# Designing an antibody against a bacterial Rieske domain

The target is a bacterial Rieske domain-containing protein, a family known for carrying an iron-sulfur cluster. The binder is an antibody Fv, made of VH and VL chains.

Target sequence: MKDGSRLNEVLLIRLESDALAPETRPYAPEGIVAYSAICTHEGCEVSAWRAEAKILECPCHASLFDPRDSARVVSGPARKRLSRLPLKIVDGALVAGGGFSGRVGFQPG

Starting antibody: VH: EVQLVQSGAEVKKPGASVKVSCKASGYTSKDGQFHWVRQAPGQGLEWMGRITPHDGETNYAQKFQGRVTMTRDTSISTAYMELSRLRSDDTAVYYCARNKLDYWGQGTLVTVSS VL: QSVLTQPPSVSEAPRQRVTISCSGSSSNIGRYVVHWYQQLPGKAPKLLIYYNNYRPAGVSDRFSGSKSGTSASLAISGLQSEDEADYYCAAWDSSTDGDVFGGGTKLTVL

Predicted starting complex, target first:
């Protein structure tokens, strides 16, 4: 059982802006995206990074998420993307532009 | 330099069970699942199921539900696949693999004959 | 009965190019990444292409992958006799909640 403080864990990833999907770009200043670190399958921490292909992996059950496309699921068993934290730049500092885009953690089908 | 080493070939009679082992080396214990895939002589690859070492959670192909049991021993980085009530059409090479990574075991021939 | 459909065999002359198709559905290839495996005679399968079009270290750039809609394709250029093998596509399939393979394609270099 994950405690409530882990639900606020965030992955920050810098990507090439031209590699981002069009609907991801507005939330990713300078190519920096932010996603919940909590897997939507069963709530494990998304802690593995496939650096060559730039794919996030939850190590518990090997769900794969594409950070370039708002962390959409590219291999199961997870069924829902990671929740996105929109970012913006204010006075040269990177800040959250709002709350998570959806439910954080386990998301039934 | 991940390696998967499987137990040796087995000859079984119909009705028996077989248990194949797959030992991983090179620090794969946290980063994936073990899959079991078989290949009958002259045939293609057939996915049997997977097991997650972290929690032991399994998912079996419908065809093998009720006959296959997948287990693991995380202390020795080893996964196991047991197939029961063997029939002659279970004669195949049985592979373990990590899905989404590029590592397969060498295969274990199981021959079921009377 | 494979969930993903591949031609049973293809052949082509040395130094030419061949493509191997893999047809699926919206529950697999249409939504999820495709991997390709090479199985040389008498050997275990080996990962050849992952995430649609990435090559692991040690795999020649003569091999390439692509995906469109619910179909994927493996291309092999500059064919050599050592490319004679069986080739399998694979993907996650949400309808069976597991990984699925194509039926395999035997490549002959004539």

The site includes the target's loop residues Pro59, Cys60 and His61, with Glu42 nearby, and a surface of strands and loops bearing Arg50, Glu52, Ala53, Ile55 and Leu64. It also takes in the stretch from Arg72 to Arg79.

Every structure and binding outcome here is a computational prediction, not a measurement. Antibody residues are labelled VH or VL and numbered sequentially along each chain, while unlabelled residues belong to the target. Each design is built from and compared with the parent sequence, meaning the best one so far.

## Across the heavy and light chain loops

What happens with VH Q33D and VL R31I/Y51F?

Result: Predicted binding is about the same, and the parent sequence stays. VH Asp33 rests against His61 as the glutamine did. VL position 31 hydrogen bonds to Arg72 through its backbone, which isoleucine can also do. In CDR-L2, VL Phe51 covers Arg50, Ala53, Ile55 and Leu64 just as tyrosine did, suggesting that the ring matters more than the hydroxyl.

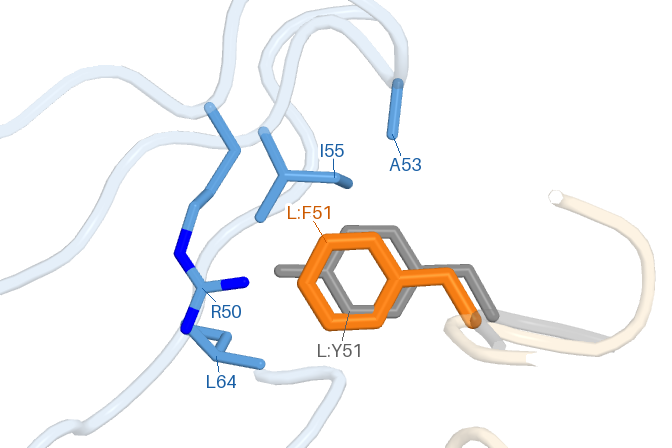
VL Y51F beside the target's Arg50, Ala53, Ile55 and Leu64, with the old side chain gray, the new one orange and target residues blue. Here and below, any dashes link polar atoms that lie close in one sampled model; some don't hold up in repeat predictions, and the text doesn't count them.

How does VH Q33V/D55T/L101E fare?

Result: It ranks level with the parent sequence and is not kept. VH Val33 gives up contact with His61 and only grazes its neighbours. VH Thr55 loses the aspartate's hydrogen bond to His61, but also removes a negative charge near Glu42. VH Glu101 has no steady contact, where leucine brushed Arg50. Elsewhere, VH Arg50 meets His61, while VH Asn99 and VL Tyr50 engage the target's Arg50. Gains and losses may cancel.

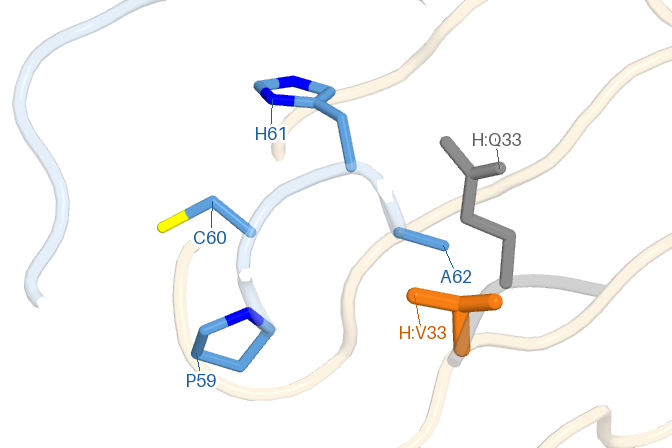
VH Q33V with the target's Pro59, Cys60, His61 and Ala62.

What about VH D55G with VL R31P/Y32Q?

Result: The design is predicted to bind far more weakly, and the model cannot place it reliably. In the parent sequence, VH Asp55 bonds to His61, the VL Arg31 backbone bonds to Arg72, and VL Tyr32 lies against Val74. Proline restricts the backbone and lacks an amide hydrogen, while glutamine removes an aromatic surface. CDR-L1 may be disrupted, but no single replacement can be blamed.

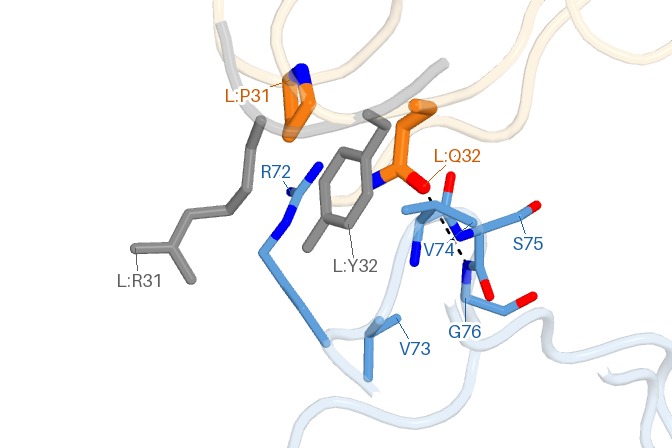
VL R31P/Y32Q beside the target's Arg72 to Gly76.

## The heavy chain around Cys60 and Leu64

Does VH K100N, in CDR-H3, change anything?

Result: The modelled interaction is essentially unchanged, so the parent sequence stands. The lysine's hydrogen bond to Ser75 goes, and the shorter asparagine only skims Glu57, Ala62 and Leu64. VL Trp92 trades its contact with Ser75 for a hydrogen bond to the Gly76 backbone. The lysine's charge appears dispensable.

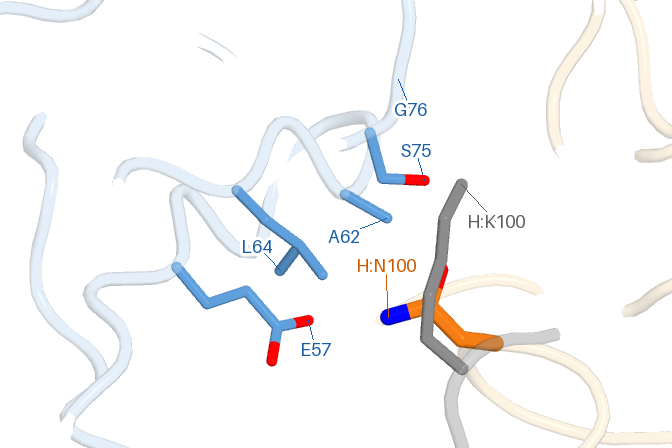
VH K100N among the target's Glu57, Ala62, Leu64, Ser75 and Gly76.

What does VH T52M do in CDR-H2?

Result: This replacement is predicted to weaken binding and is dropped. Threonine sits against both Cys60 and His61, whereas methionine keeps only His61. A long side chain without a hydroxyl may fit poorly so close to this loop.

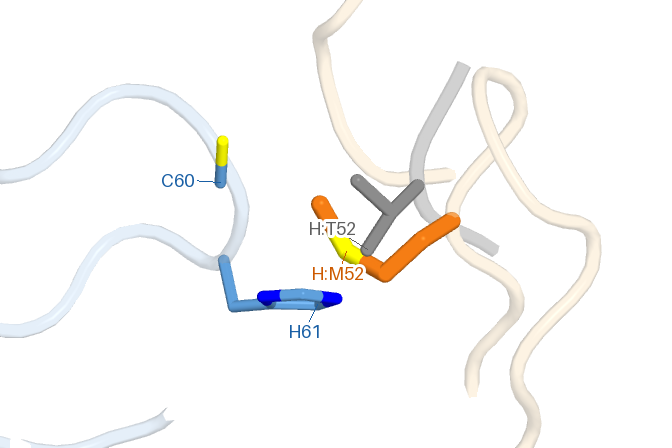
VH T52M next to the target's Cys60 and His61.

How does VH D31L/Q33V/K100N compare?

Result: It is predicted to bind more tightly and becomes the parent sequence. In CDR-H1, VH Asp31 had no steady contact, but leucine settles onto Pro59 and Cys60, a sensible nonpolar pairing. VH Val33 maintains the contact with His61, and VH Asn100 exchanges the Ser75 bond for contact with Leu64. The leucine is a plausible contributor, since the other replacements appeared in neutral designs, but it is never tested alone.

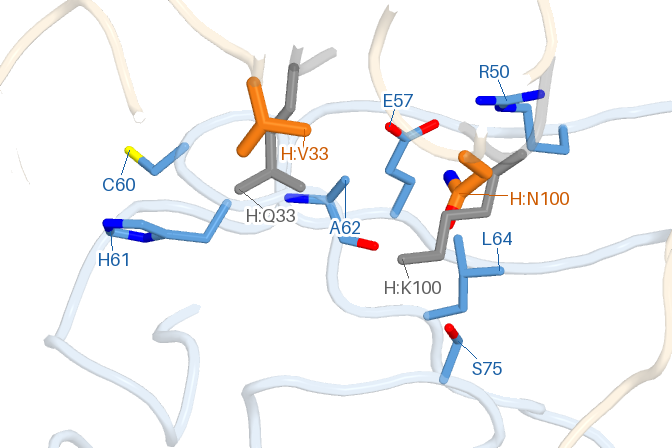
VH Q33V/K100N with the target's Arg50, Cys60, His61, Leu64 and Ser75.

## CDR-L2 and the surface around Ile55

What follows from VL Y54K?

Result: The modelled interaction gets much weaker, with no dependable binding arrangement. The tyrosine lies across Glu52 and Ala53. Lysine could in principle pair with Glu52, but the outcome suggests that a flexible, charged chain cannot stand in for the broad ring.

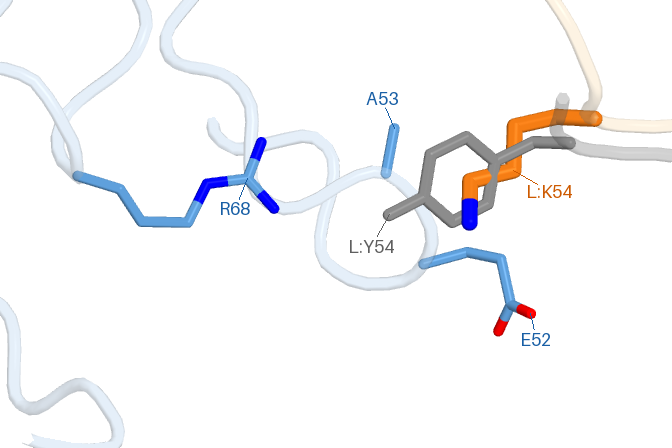
VL Y54K near the target's Glu52, Ala53 and Arg68.

How do VH T52V and VL Y51T fare together?

Result: The pair ranks far lower and is discarded. VH Val52 still touches His61, but VH His54 loses Cys60 and VH Asp55 loses its bond to His61. VL Thr51 retains Ala53 and Ile55 without reaching Arg50 or Leu64. Since phenylalanine was tolerated there, losing the ring is a likely cost, although the VH replacement may share the blame.

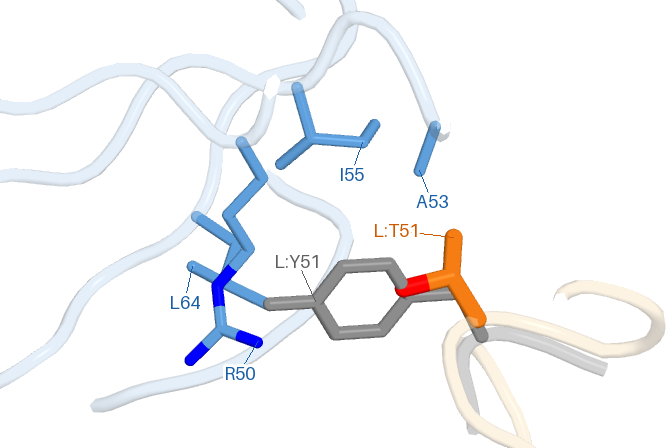
VL Y51T against the target's Arg50, Ala53, Ile55 and Leu64.

## CDR-H3 and the light chain beside Val74

What is the effect of VH N100M?

Result: Predicted binding weakens sharply. Asparagine rests on Leu64, while methionine leaves it and only brushes Arg50. Length alone is an unlikely cause, because lysine also worked here. Both tolerated residues have polar tips, which this spot near Glu57 and Ser75 may require.

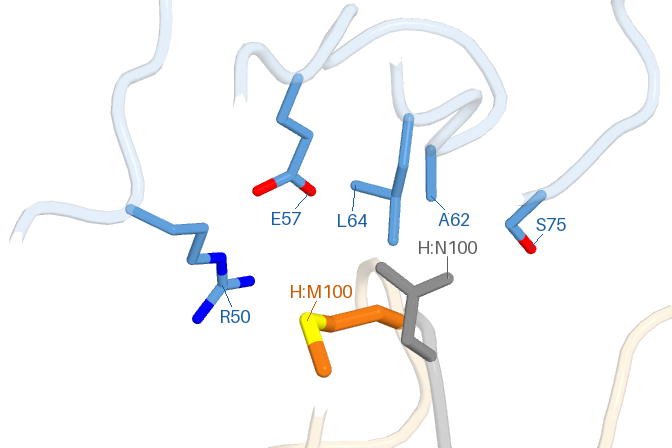
VH N100M among the target's Arg50, Glu57, Ala62, Leu64 and Ser75.

What does VL V33W bring to CDR-L1?

Result: The ranking hardly moves, and the replacement is not adopted. Tryptophan keeps valine's side-chain contact and backbone hydrogen bond with Val74, and extends to Ile55 and Asp66. VL Trp92 gains a bond to the Gly76 backbone, but VL Lys67 comes near the similarly charged Arg72. That repulsion may offset the added contact.

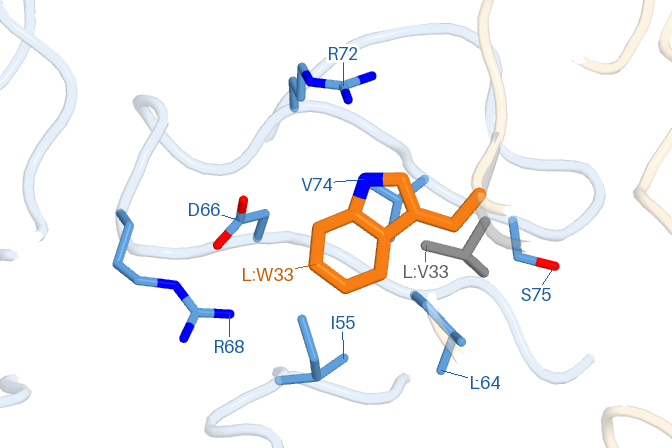
VL V33W with the target's Ile55, Asp66, Arg72 and Val74.

What happens with VH N99W and VL Y50V/W92D?

Result: The design is predicted to bind much more weakly, and no trustworthy complex emerges. VH Asn99, which lightly touches Glu57 and Ala62, becomes far bulkier. VL Tyr50, in the framework, loses the hydroxyl that bonds to Glu52. VL Trp92, which covers Ser75, Gly76 and Pro77, becomes small and charged. Any of these could be responsible.

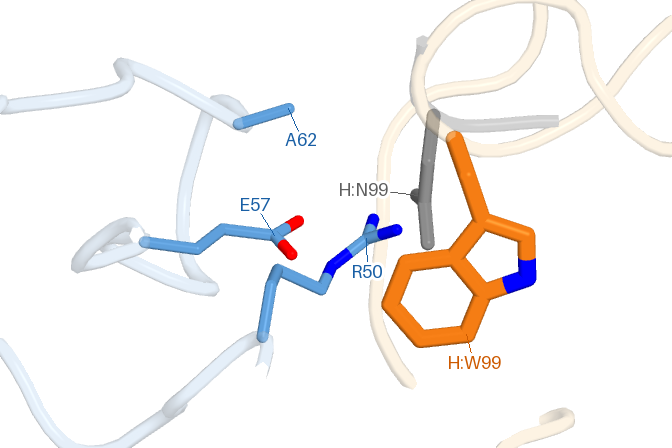
VH N99W near the target's Arg50, Glu57 and Ala62, with the variant laid onto the parent's pose.

## CDR-H2 and the charged contacts

How does VH D55Y with VL D97N perform?

Result: It ranks lower than the parent sequence. VH Tyr55 removes a negative charge near Glu42 and leans on Cys60, but the His61 bond goes and VH His54 loses Cys60. In CDR-L3, VL Asn97 gives up the aspartate's salt bridge with Arg79 and merely grazes Pro77. The missing salt bridge and the bulky tyrosine are both plausible costs.

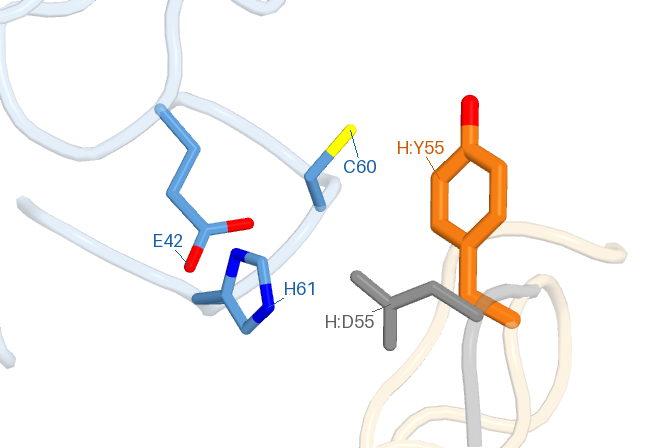
VH D55Y beside the target's Glu42, Cys60 and His61.

What comes of VH H54R/D102E?

Result: Binding is predicted to stay much the same, and neither replacement is kept. VH Arg54 takes over the histidine's contact with Cys60, and VH Glu102 preserves the aspartate's salt bridge with Arg50. VH Asp55 loses its bond to His61, apparently at little net cost.

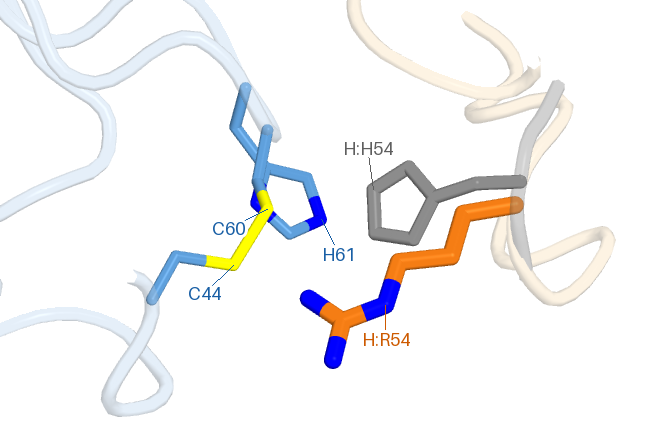
VH H54R near the target's Cys44, Cys60 and His61.

What does VH T52S do?

Result: The modelled interaction gets stronger, and this design becomes the parent sequence. Threonine lay against His61, whereas serine hydrogen bonds to the Cys60 backbone. VH Glu57 gains contact with His61, although VH Asn100 slips off Leu64. Removing a methyl group probably lets the hydroxyl approach the loop, consistent with the poorer designs carrying methionine or valine here.

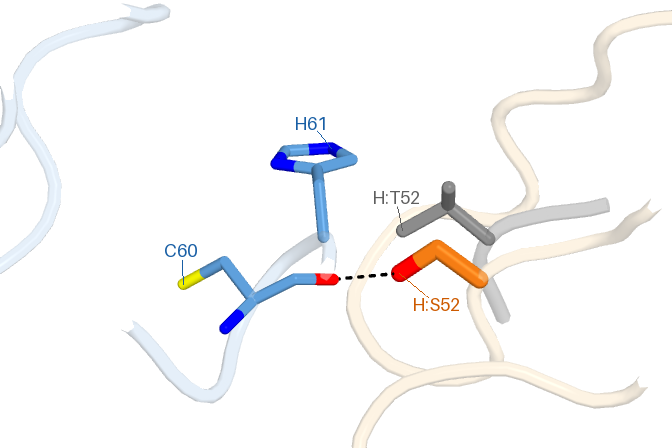
VH T52S next to the target's Cys60 and His61.

## The Val74 strand and the CDR3 loops

How does VL Y32I compare?

Result: The design is predicted to bind more weakly and is set aside. Tyrosine spans Val73, Val74 and Ser75, while isoleucine misses Val73. VH Asn100 regains Leu64, but that seems not to make up for reduced coverage of the strand.

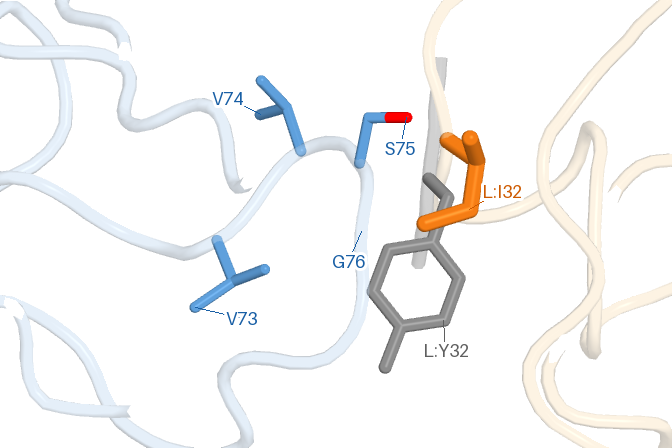
VL Y32I along the target's Val73, Val74, Ser75 and Gly76.

And VL V33I, next door?

Result: There is no clear change in predicted binding, so valine stays. Isoleucine retains both the backbone bond and the nonpolar contact with Val74. VH Asp55 gains contact with His61 and VH Asn100 with Leu64, while VL Tyr32 loses Ser75. As with tryptophan, extra bulk brings no evident benefit.

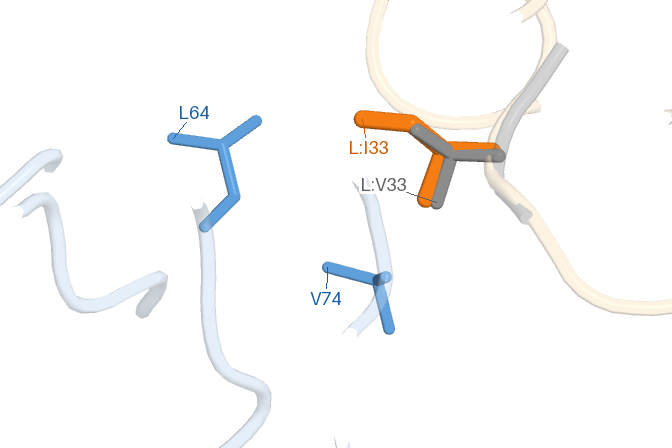
VL V33I beside the target's Leu64 and Val74.

What happens when VH D102E is paired with VL D99F?

Result: The pair is predicted to strengthen binding and is carried forward. VH Glu102 keeps the Arg50 salt bridge, though it approaches the negative Glu57. VL Phe99 only skims Ser75, where aspartate had no steady contact. The larger shifts lie elsewhere: VH Gly32 forms a backbone hydrogen bond with Cys60, and VH Asn100 bonds to the Ala62 backbone and meets Leu64. VH Arg50 and VH Glu57 each lose a contact with His61. The interface may be settling differently, but neither replacement can be credited alone.

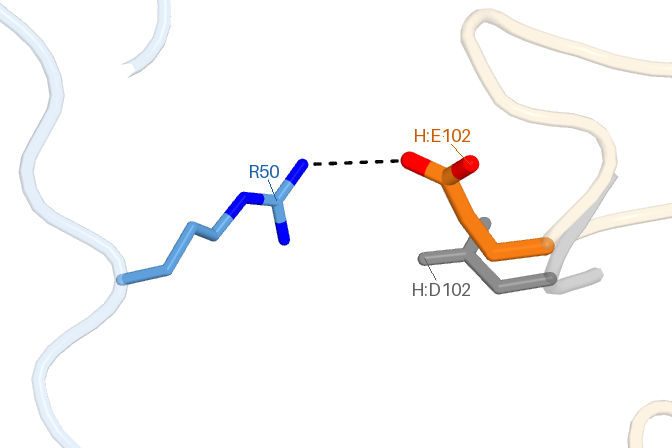
VH D102E with the target's Arg50.

## What this target wants

The best design carries VH D31L/Q33V/T52S/K100N/D102E and VL D99F. It is predicted to bind far more tightly than the starting antibody, with a confidently modelled interface.

Final sequence: VH: EVQLVQSGAEVKKPGASVKVSCKASGYTSKLGVFHWVRQAPGQGLEWMGRISPHDGETNYAQKFQGRVTMTRDTSISTAYMELSRLRSDDTAVYYCARNNLEYWGQGTLVTVSS VL: QSVLTQPPSVSEAPRQRVTISCSGSSSNIGRYVVHWYQQLPGKAPKLLIYYNNYRPAGVSDRFSGSKSGTSASLAISGLQSEDEADYYCAAWDSSTDGFVFGGGTKLTVL

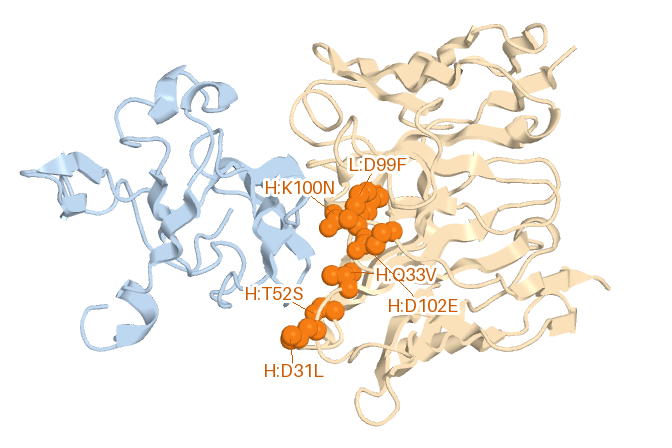
The whole final complex, with the target pale blue, the antibody pale orange and side chains that differ from the start shown as orange spheres.

Around the target's Pro59, Cys60 and His61, the predictions favor a close fit: nonpolar VH Leu31 and Val33, backbone bonds from VH Gly32, and a small hydroxyl side chain at VH 52. VH Asp55 and Glu57 also bond to His61, despite lying near Glu42. At VH 100, a polar residue is preferred, with asparagine reaching Ala62, Leu64 and Ser75.

On the light chain, the predictions favor aromatic rings at VL 32 over the Val74 strand, VL 54 over Glu52 and Ala53, and probably VL 51 over Ile55 and Leu64. Valine suffices at VL 33, whose backbone pairs with Val74. The best design also retains VL Tyr50 at Glu52, VL Trp92 over Gly76 and Pro77, and acidic residues at VH 102 and VL 97 facing Arg50 and Arg79, although their individual worth is untested.

The predictions argue against methionine at VH 52 or VH 100, against replacing the light chain's contacting rings with smaller or charged side chains, and, less certainly, against proline at VL 31.